# Mutating a Minibinder Against a G Domain-Containing Protein

The target is a G domain-containing protein from Cypriniformes.

Target sequence: MIRKYKSLMTSVSQVRILMIGPVGAGKSSFFNSINSIFMGRITSKAMSGSAGTSLTTQFRTYPVKDGRQGRLLPFVLCDTMGLEEQSGAGLDIEDITSILQGHVPDHYKFNPITPFQPNEQKASRPASLQEKIHCVVYVIDATKIALMSDKLQEKLTTIRKKVNSLGIPQMVLMTKVDEACPLVEENLQSLYLSSYIKSKVQEVSSWLGVPVSCVLLVKNYSQELELELNCDVLLLTALQQMLNFADDYLDDAGPM

Starting minibinder sequence: MKKKKKKFKKAIEKALKKLKEILENDDENLEEEFEKILNELIEVAGEDGAKALKDEFKFAKDIYDAFAEYEDKKELADLIVAFLNWQFDLFFDN

The two are predicted to dock like this:
Amino acid sequence: MIRKYKSLMTSVSQVRILMIGPVGAGKSSFFNSINSIFMGRITSKAMSGSAGTSLTTQFRTYPVKDGRQGRLLPFVLCDTMGLEEQSGAGLDIEDITSILQGHVPDHYKFNPITPFQPNEQKASRPASLQEKIHCVVYVIDATKIALMSDKLQEKLTTIRKKVNSLGIPQMVLMTKVDEACPLVEENLQSLYLSSYIKSKVQEVSSWLGVPVSCVLLVKNYSQELELELNCDVLLLTALQQMLNFADDYLDDAGPM
Amino acid sequence: MKKKKKKFKKAIEKALKKLKEILENDDENLEEEFEKILNELIEVAGEDGAKALKDEFKFAKDIYDAFAEYEDKKELADLIVAFLNWQFDLFFDN
């Protein structure tokens, strides 16, 4: 049985991790997998509105509890639903910037024609460090890297450049690594021996501009009946890296 | 430059083998052995690499401790060492 992980201390009560990626890339499955680990058993909790076809892009936050009666863990996963569904008029850079800076409230539904418009009074006051995004994670399905359109790649690269300009750490979460490679599908322990997966890591790192060490590999729970060590180690490794980078960001934002 | 990189890679390979053994055995002096391995690597890498090595090894220890009650220590050790080896391989290929 996995012992409950004691969270890292931060200068904020809750680390905010923004997941960016198309529907089906594995954002909801990652949330459910993390939730399952901290519950100590497989759960079927999903991000609301991530299933089915939604024509509305929405910002949502998803906390995780430490066990059934535990308190909330000191992080939240944030989602911009429908990134791939917003052809030409999707979540634009102005909307992303507003999210990154902490101006967009939970449950906000973006207008595909008009960008987020904070009121004048709110726009003139900087958001607190607590309200900002502390780490950005690009969720990419390993089986669909070759099928990714030039438009989506360009959109992600534009977002990556903006995130970089704000000094926010950013990483890639590469999902479905078992489905992408027969050796890994046969035995998840073979993941770190797969030259195919290594080549996909290098490919994404090259076009997106994120270091190869910041490309995290996971297999989300899907059909498993019980928690498995191989999945848990990958998932917790990814989560811990996200929290470490967010902590470094928060340290840099401290007093001068 | 190639000679220093090859020496460091050999030192990493040796260190990871030793790390696998101490994690599999789960000895009472695990913390001391972990630190000894890290210090040997830092000696080869120099001060410029010391922070990165400390961060990676602390991370590996934190993962090991998070699964302290997991019964198959061999499997856990294999996974942690494979992760560290993957990280170092990516470093040398870039």

The structures and binding outcomes described here all come from computational prediction, and none has been measured.

## Leucine 79 to isoleucine

In the predictions, changing leucine 79 to isoleucine appears to be neutral. Leu79, in the binder's fourth helix, rests against the target's Leu229, Asn230 and Val233, and isoleucine reaches the same residues. Elsewhere, binder Ile63 loses touch with target Leu236.

Leucine and isoleucine are equally large and differ in where they branch, so this site probably does not demand an exact shape. The starting design remains the incumbent, the best design so far and the one on which the next variant is built.

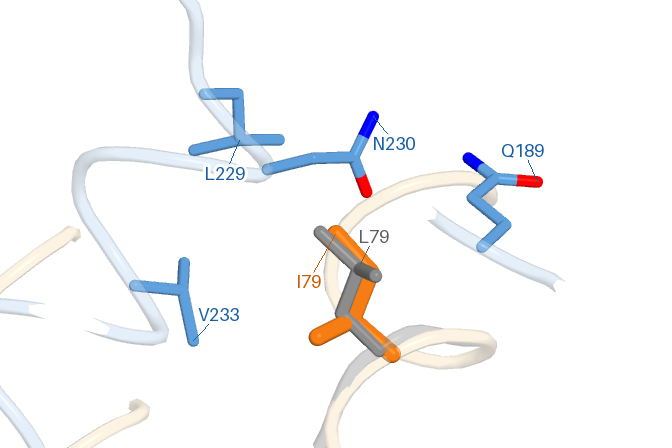
Leucine 79 (gray) to isoleucine (orange), with the target's Gln189, Leu229, Asn230 and Val233 in blue. Here and below, any dashes link polar atoms that lie close in one sampled model; the text follows the consensus of the predictions, so the two can differ.

## Asparagine 94 to aspartate

Here asparagine 94 to aspartate is examined, and predicted binding is essentially unaffected. Asn94, the binder's last residue, lies against target Val212, whereas aspartate only grazes it. Binder Glu75 also loses its hydrogen bond to target Gln189, and binder Asp93 packs less closely with target Lys198.

A charged side chain has little to offer a valine, but chain ends are often mobile, which may be why the change is tolerated. The incumbent stays.

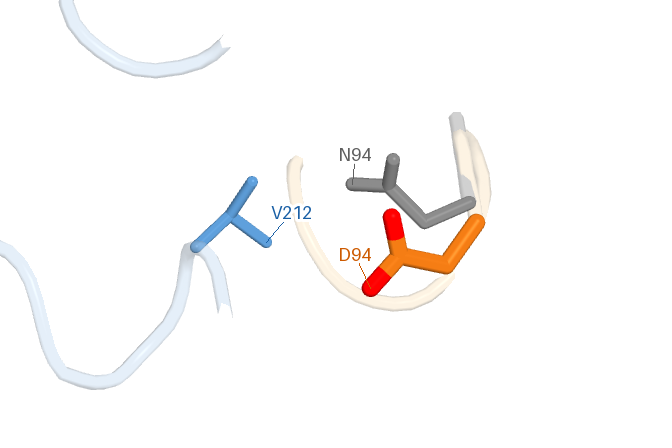
Asparagine 94 to aspartate, beside the target's Val212.

## Tryptophan 86 to phenylalanine

Were the binder to change tryptophan 86 to phenylalanine, the expected result would be weaker binding. Trp86, in the fourth helix, spans the target's Tyr192, Ile197, Lys198 and Leu217. Phenylalanine no longer reaches Ile197, and the contacts of binder Ile63 with target Leu236 and binder Glu75 with target Gln189 disappear.

A salt bridge forms between binder Asp89 and target Lys198 without making up the difference. The smaller ring probably underfills this largely hydrophobic site, and Trp86 is kept.

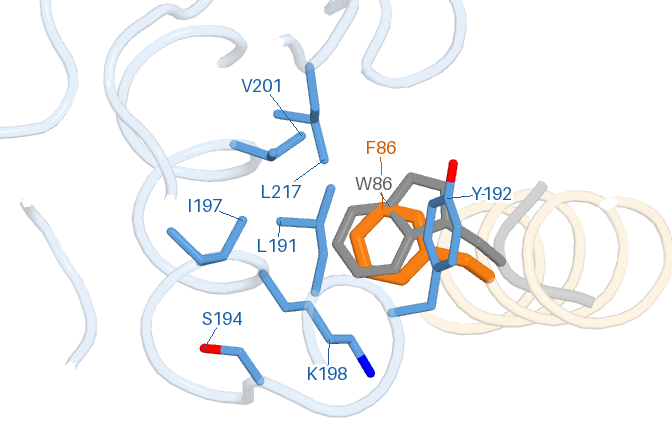
Tryptophan 86 to phenylalanine, among target residues including Tyr192, Ile197, Lys198 and Leu217.

## Phenylalanine 83 to tyrosine

With phenylalanine 83 changed to tyrosine, the modelled strength of the interaction is undisturbed. Phe83, in the binder's fourth helix, touches the target's Tyr192 and Thr237. Tyrosine stays against Tyr192, gives up Thr237 and forms a hydrogen bond to target Gln241, while binder Ile63 leaves target Leu236.

The polar gain and the packing losses seem to cancel. A new hydrogen bond need not help, since both partners must give up bonds to water to make it. The mutation is not carried forward.

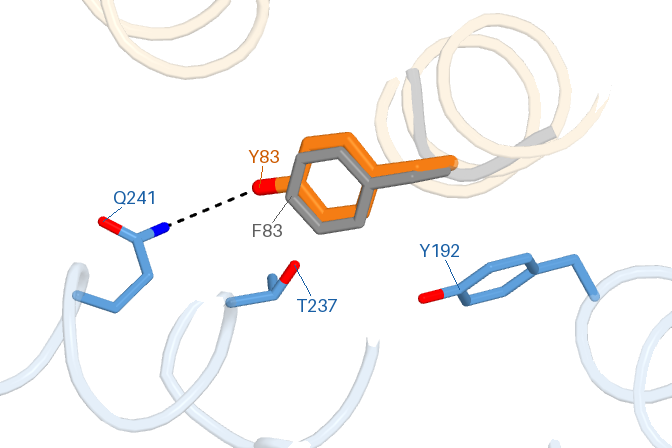
Phenylalanine 83 to tyrosine, with the target's Tyr192, Thr237 and Gln241.

## Leucine 76 to glutamine

Once leucine 76 is changed to glutamine, binding is expected to decrease relative to the incumbent. Leu76, in the binder's fourth helix, only brushes the target's Leu229 and Val233. The variant cannot be placed reliably on the target, so contacts do not explain the loss.

One possibility is that leucine helps hold the binder's helices together, a job that polar glutamine would do poorly. Leu76 stays.

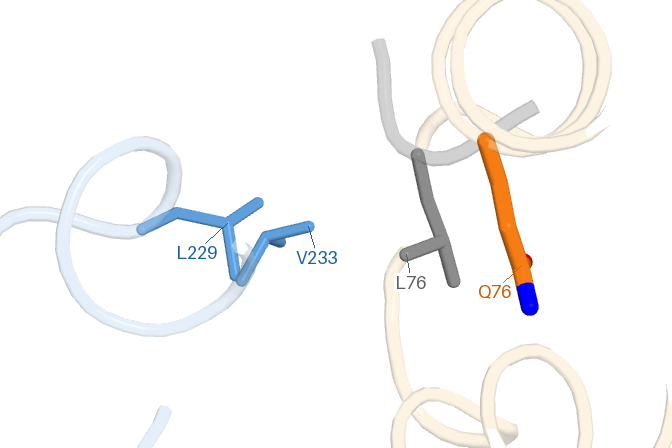
Leucine 76 to glutamine, shown with the target's Leu229 and Val233.

## Glutamine 87 to arginine

According to the modelling, glutamine 87 to arginine appears to boost binding. Gln87, in the binder's fourth helix, hardly reaches the target's Ser213 and Gln241. Arginine lies against Ser213 and forms a hydrogen bond to its backbone. Arginine is long and rich in hydrogen bond donors, which plausibly lets it engage a backbone oxygen that glutamine cannot.

Other contacts shift too. Binder Asp89 gains a salt bridge with target Lys198, binder Ile63 moves from target Leu236 to Thr237, and binder Glu75 loses its bond to target Gln189. This variant becomes the incumbent.

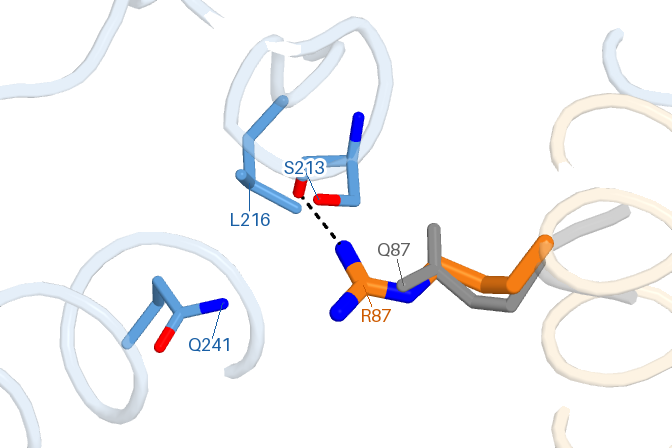
Glutamine 87 to arginine, with the target's Ser213, Leu216 and Gln241.

## Tryptophan 86 to phenylalanine, alongside Arg87

Here tryptophan 86 to phenylalanine is examined in the new incumbent, and predicted binding is again diminished. The smaller ring keeps the target's Tyr192, Lys198 and Leu217 but misses Ile197. Binder Ala82 gains contact with target Tyr192, while binder Phe59 parts from target Thr237 and Gln240, and binder Leu79 from target Val233.

The same local loss in both backgrounds strengthens the inference that the site needs tryptophan's full reach. Trp86 is retained.

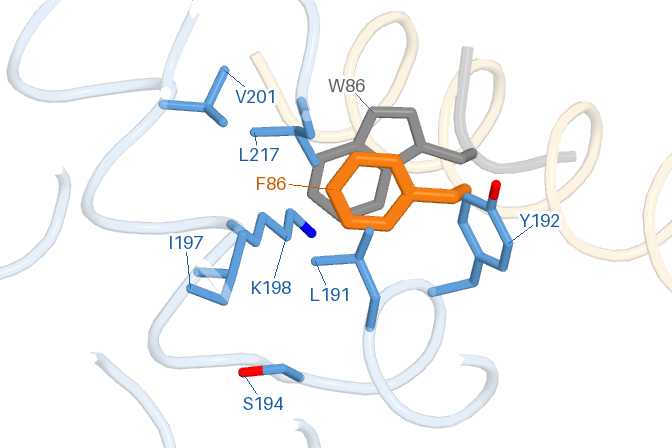
Tryptophan 86 to phenylalanine, with target residues including Tyr192, Ile197, Lys198 and Leu217.

## Glutamate 75 to aspartate and arginine 87 to methionine

Were the binder to take on both glutamate 75 to aspartate and arginine 87 to methionine, the result would be a large predicted loss of binding. In the incumbent's fourth helix, Glu75 touches target Leu229 and Arg87 bonds to the backbone of target Ser213. The variant yields no trustworthy bound arrangement to compare.

Aspartate has a shorter reach than glutamate, and methionine's side chain cannot donate a hydrogen bond. Either could matter, and their effects cannot be separated here. Neither mutation is kept.

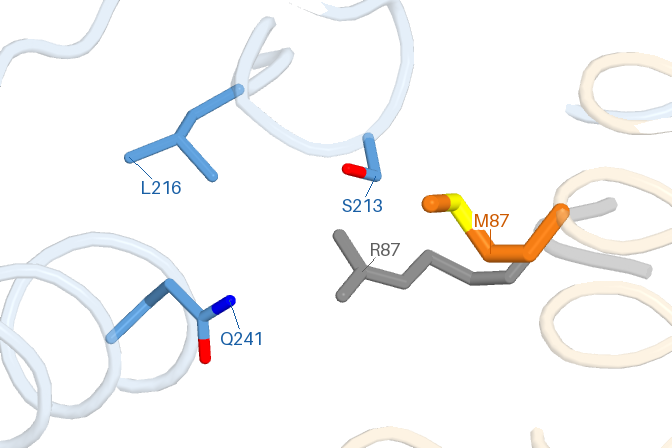
Arginine 87 to methionine, shown with the target's Ser213, Leu216 and Gln241.

## Phenylalanine 83 to alanine

Due to the change of phenylalanine 83 to alanine, the computed interaction is severely undermined. In the incumbent, the ring sits among the target's Tyr192, Leu216 and Thr237, of which alanine keeps only Tyr192. Binder Leu79 and Arg87 lose their packing against target Val233 and Ser213, respectively, although binder Ala82 picks up target Tyr192.

Removing the ring probably leaves a hollow in the interface. Since tyrosine was tolerated earlier, the position seems to need a bulky side chain. Phe83 stays.

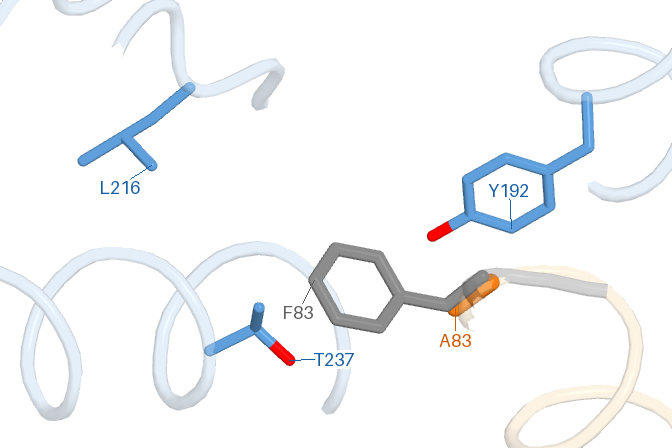
Phenylalanine 83 to alanine, with the target's Tyr192, Leu216 and Thr237.

## Isoleucine 63 to threonine

Once isoleucine 63 is changed to threonine, binding is expected to fall far below that of the incumbent. Ile63, in the binder's third helix, presses against target Thr237, which the new threonine scarcely meets. Binder Ala82 gains contact with target Tyr192.

These changes look small for so large a loss. Threonine may place a hydroxyl in greasy surroundings, and it is also less favorable in a helix. The incumbent keeps Ile63.

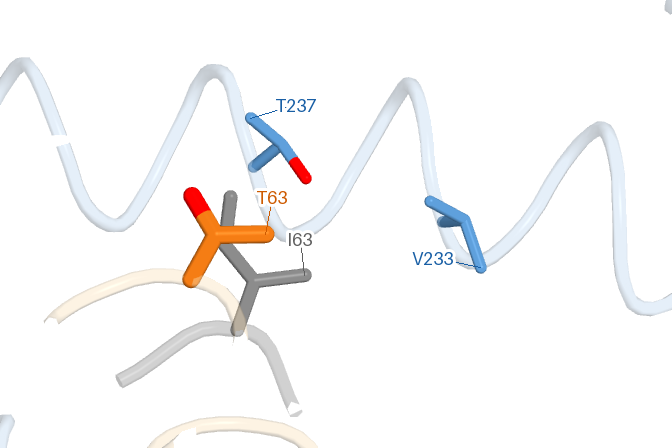
Isoleucine 63 to threonine, near the target's Val233 and Thr237.

## Aspartate 62 to glutamine

In the predictions, aspartate 62 to glutamine appears to strengthen binding. Asp62, in the binder's third helix, rests on target Gln240. Glutamine preserves that contact and adds a hydrogen bond to target Asn244.

Glutamine is longer than aspartate, and its neutral amide can both donate and accept hydrogen bonds, which likely suits these target amides. No existing contact is sacrificed for the new bond. The variant, carrying Gln62 and Arg87, becomes the incumbent.

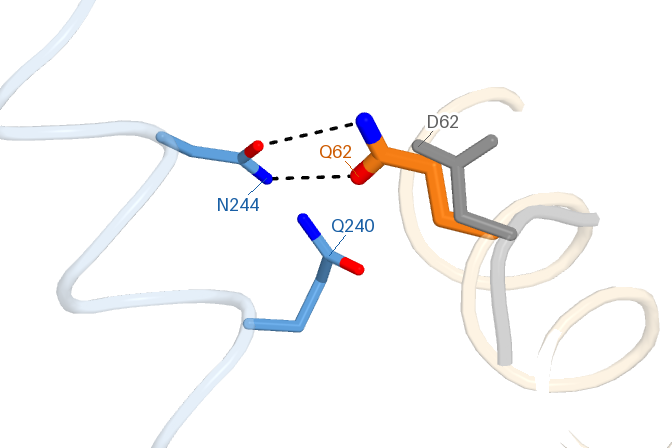
Aspartate 62 to glutamine, with the target's Gln240 and Asn244.

## Arginine 87 to tyrosine

Here arginine 87 to tyrosine is examined, and modelled binding is greatly diminished. Tyrosine still lies against target Ser213 but lacks arginine's hydrogen bond to the backbone, and binder Phe83 loses target Leu216.

New contacts of binder Gln62, Leu79 and Ala82 with target Ser7, Gln189 and Tyr192, respectively, do not compensate. Touching Ser213 is apparently not enough, and a rigid ring may be unable to aim its donor as flexible arginine can. Arg87 is kept.

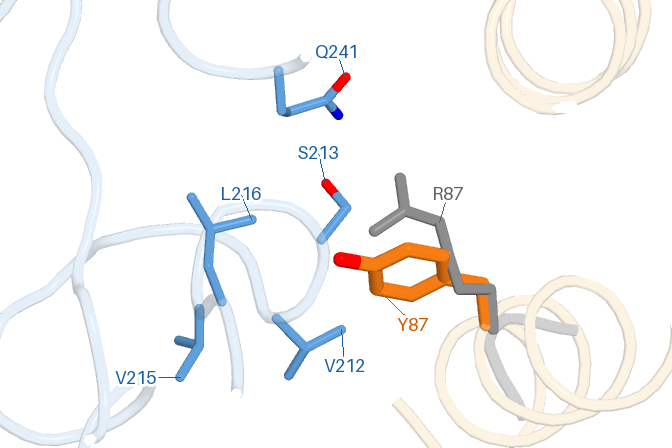
Arginine 87 to tyrosine, with the target's Val212, Ser213, Val215, Leu216 and Gln241.

## Glutamate 71 to isoleucine

Were the binder to change glutamate 71 to isoleucine, predicted binding would drop sharply. Glu71, in the loop between the binder's third and fourth helices, has no consistent contact with the target. Isoleucine reaches target Leu229, but binder Phe67 loses both that residue and target Asp232. Binder Gln62 also loses its packing on target Gln240.

Binder Leu79 and Ala82 gain target Tyr192, and binder Leu90 gains target Val212, without rescuing the variant. The isoleucine may compete with Phe67 or reshape the loop. Glu71 stays.

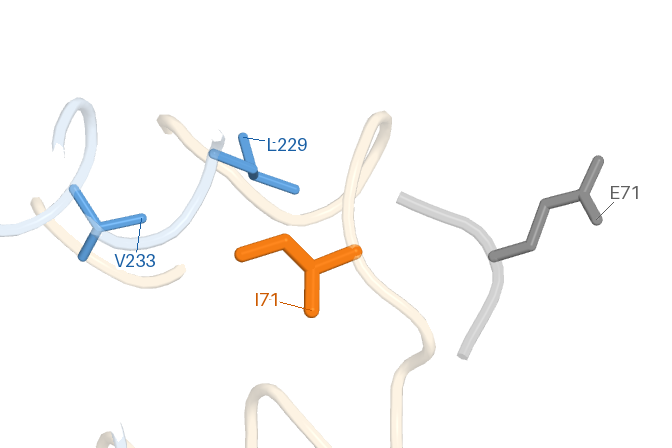
Glutamate 71 to isoleucine, with the old binder overlaid on the new pose near the target's Leu229 and Val233.

## Glutamine 62 to leucine

Due to the change of glutamine 62 to leucine, the predicted interaction is much weakened. Leucine keeps the contact with target Gln240 but cannot form the hydrogen bond to target Asn244. Binder Phe83 and Asn94 lose target Leu216 and Val212, respectively, while binder Ala82 gains target Tyr192.

Aspartate and leucine both touch Gln240 without bonding to Asn244, and both fare worse than glutamine. That points to the hydrogen bond as the likely advantage, and Gln62 remains.

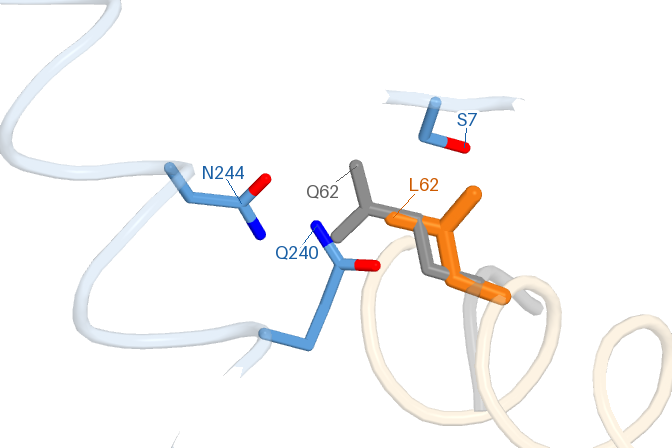
Glutamine 62 to leucine, with the target's Ser7, Gln240 and Asn244.

## Leucine 79 to lysine

Once leucine 79 is changed to lysine, binding is expected to stay level with the incumbent. Lysine maintains leucine's contacts with the target's Leu229, Asn230 and Val233 and adds a hydrogen bond to Asn230.

Its hydrocarbon stem can stand in for leucine, while the cost of partly shielding its charge from water may offset the new bond. The incumbent is unchanged.

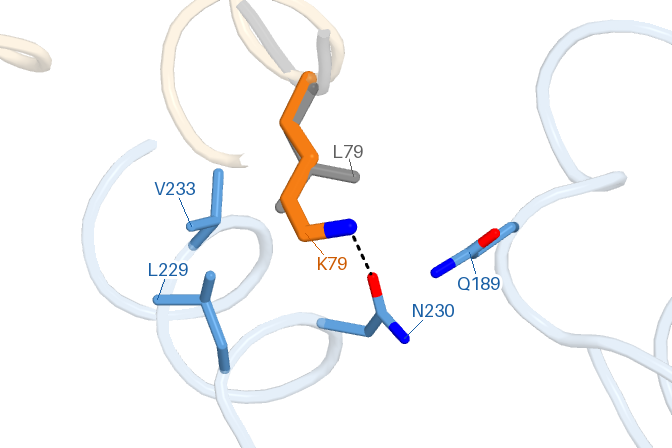
Leucine 79 to lysine, with the target's Gln189, Leu229, Asn230 and Val233.

## Phenylalanine 59 to leucine and leucine 79 to tryptophan

According to the modelling, phenylalanine 59 to leucine together with leucine 79 to tryptophan appears to boost binding. In the binder's third helix, Leu59 meets the target's Thr237, Gln240 and Gln241, just as phenylalanine does. Binder Trp79 gives up target Leu229, keeps Asn230 and Val233, extends to Leu188, Gln189, Tyr192 and Leu234, and forms a hydrogen bond to Asn230. Binder Ile63 and Ala82 also gain target Leu236 and Tyr192, respectively.

The broad indole ring plausibly fills space that leucine, isoleucine and lysine leave open. Neither mutation is tested alone, however, so the credit belongs to the pair. Both are carried forward.

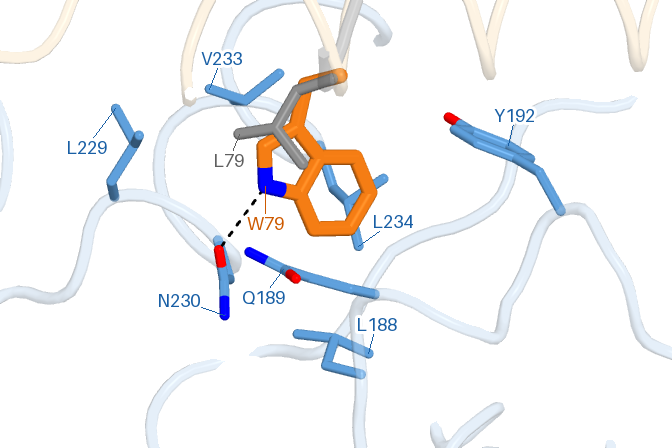
Leucine 79 to tryptophan, among target residues including Leu188, Gln189, Tyr192, Asn230, Val233 and Leu234.

## The final design and what the target favors

The best design overall combines phenylalanine 59 to leucine, aspartate 62 to glutamine, leucine 79 to tryptophan and glutamine 87 to arginine. It is predicted to bind far better than the starting design, and its interface is modelled with confidence.

Final sequence: MKKKKKKFKKAIEKALKKLKEILENDDENLEEEFEKILNELIEVAGEDGAKALKDEFKLAKQIYDAFAEYEDKKELADWIVAFLNWRFDLFFDN

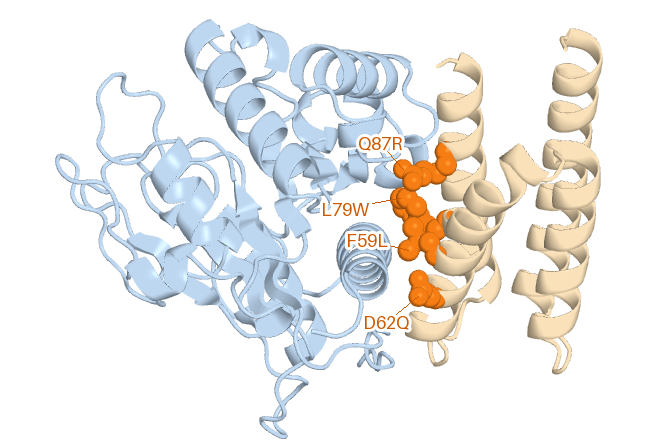
The final complex, with the target in pale blue, the binder in pale orange and the side chains that differ from the start as orange spheres.

The predictions favor large aromatic side chains along the binder's fourth helix, gathered around target Tyr192. These are Trp86 reaching target Ile197, a ring at position 83, and Trp79, at least when paired with Leu59. On the third helix they favor hydrophobic Ile63 against target Leu236 and Thr237, with binder Phe67 covering the neighboring surface around target Leu229 and Val233.

Around this core, the favored polar residues are those that reach a specific partner: binder Gln62 for target Asn244, and binder Arg87 for the backbone of target Ser213. Binder Asp89 and Asp93 form salt bridges with target Lys198, although neither is tested directly. Binder position 94 appears more forgiving.

The predictions argue against shrinking the binder's rings at 83 and 86, placing polar residues at 63 or 76, removing the hydrogen bonds at 62 and 87, or putting isoleucine at loop position 71.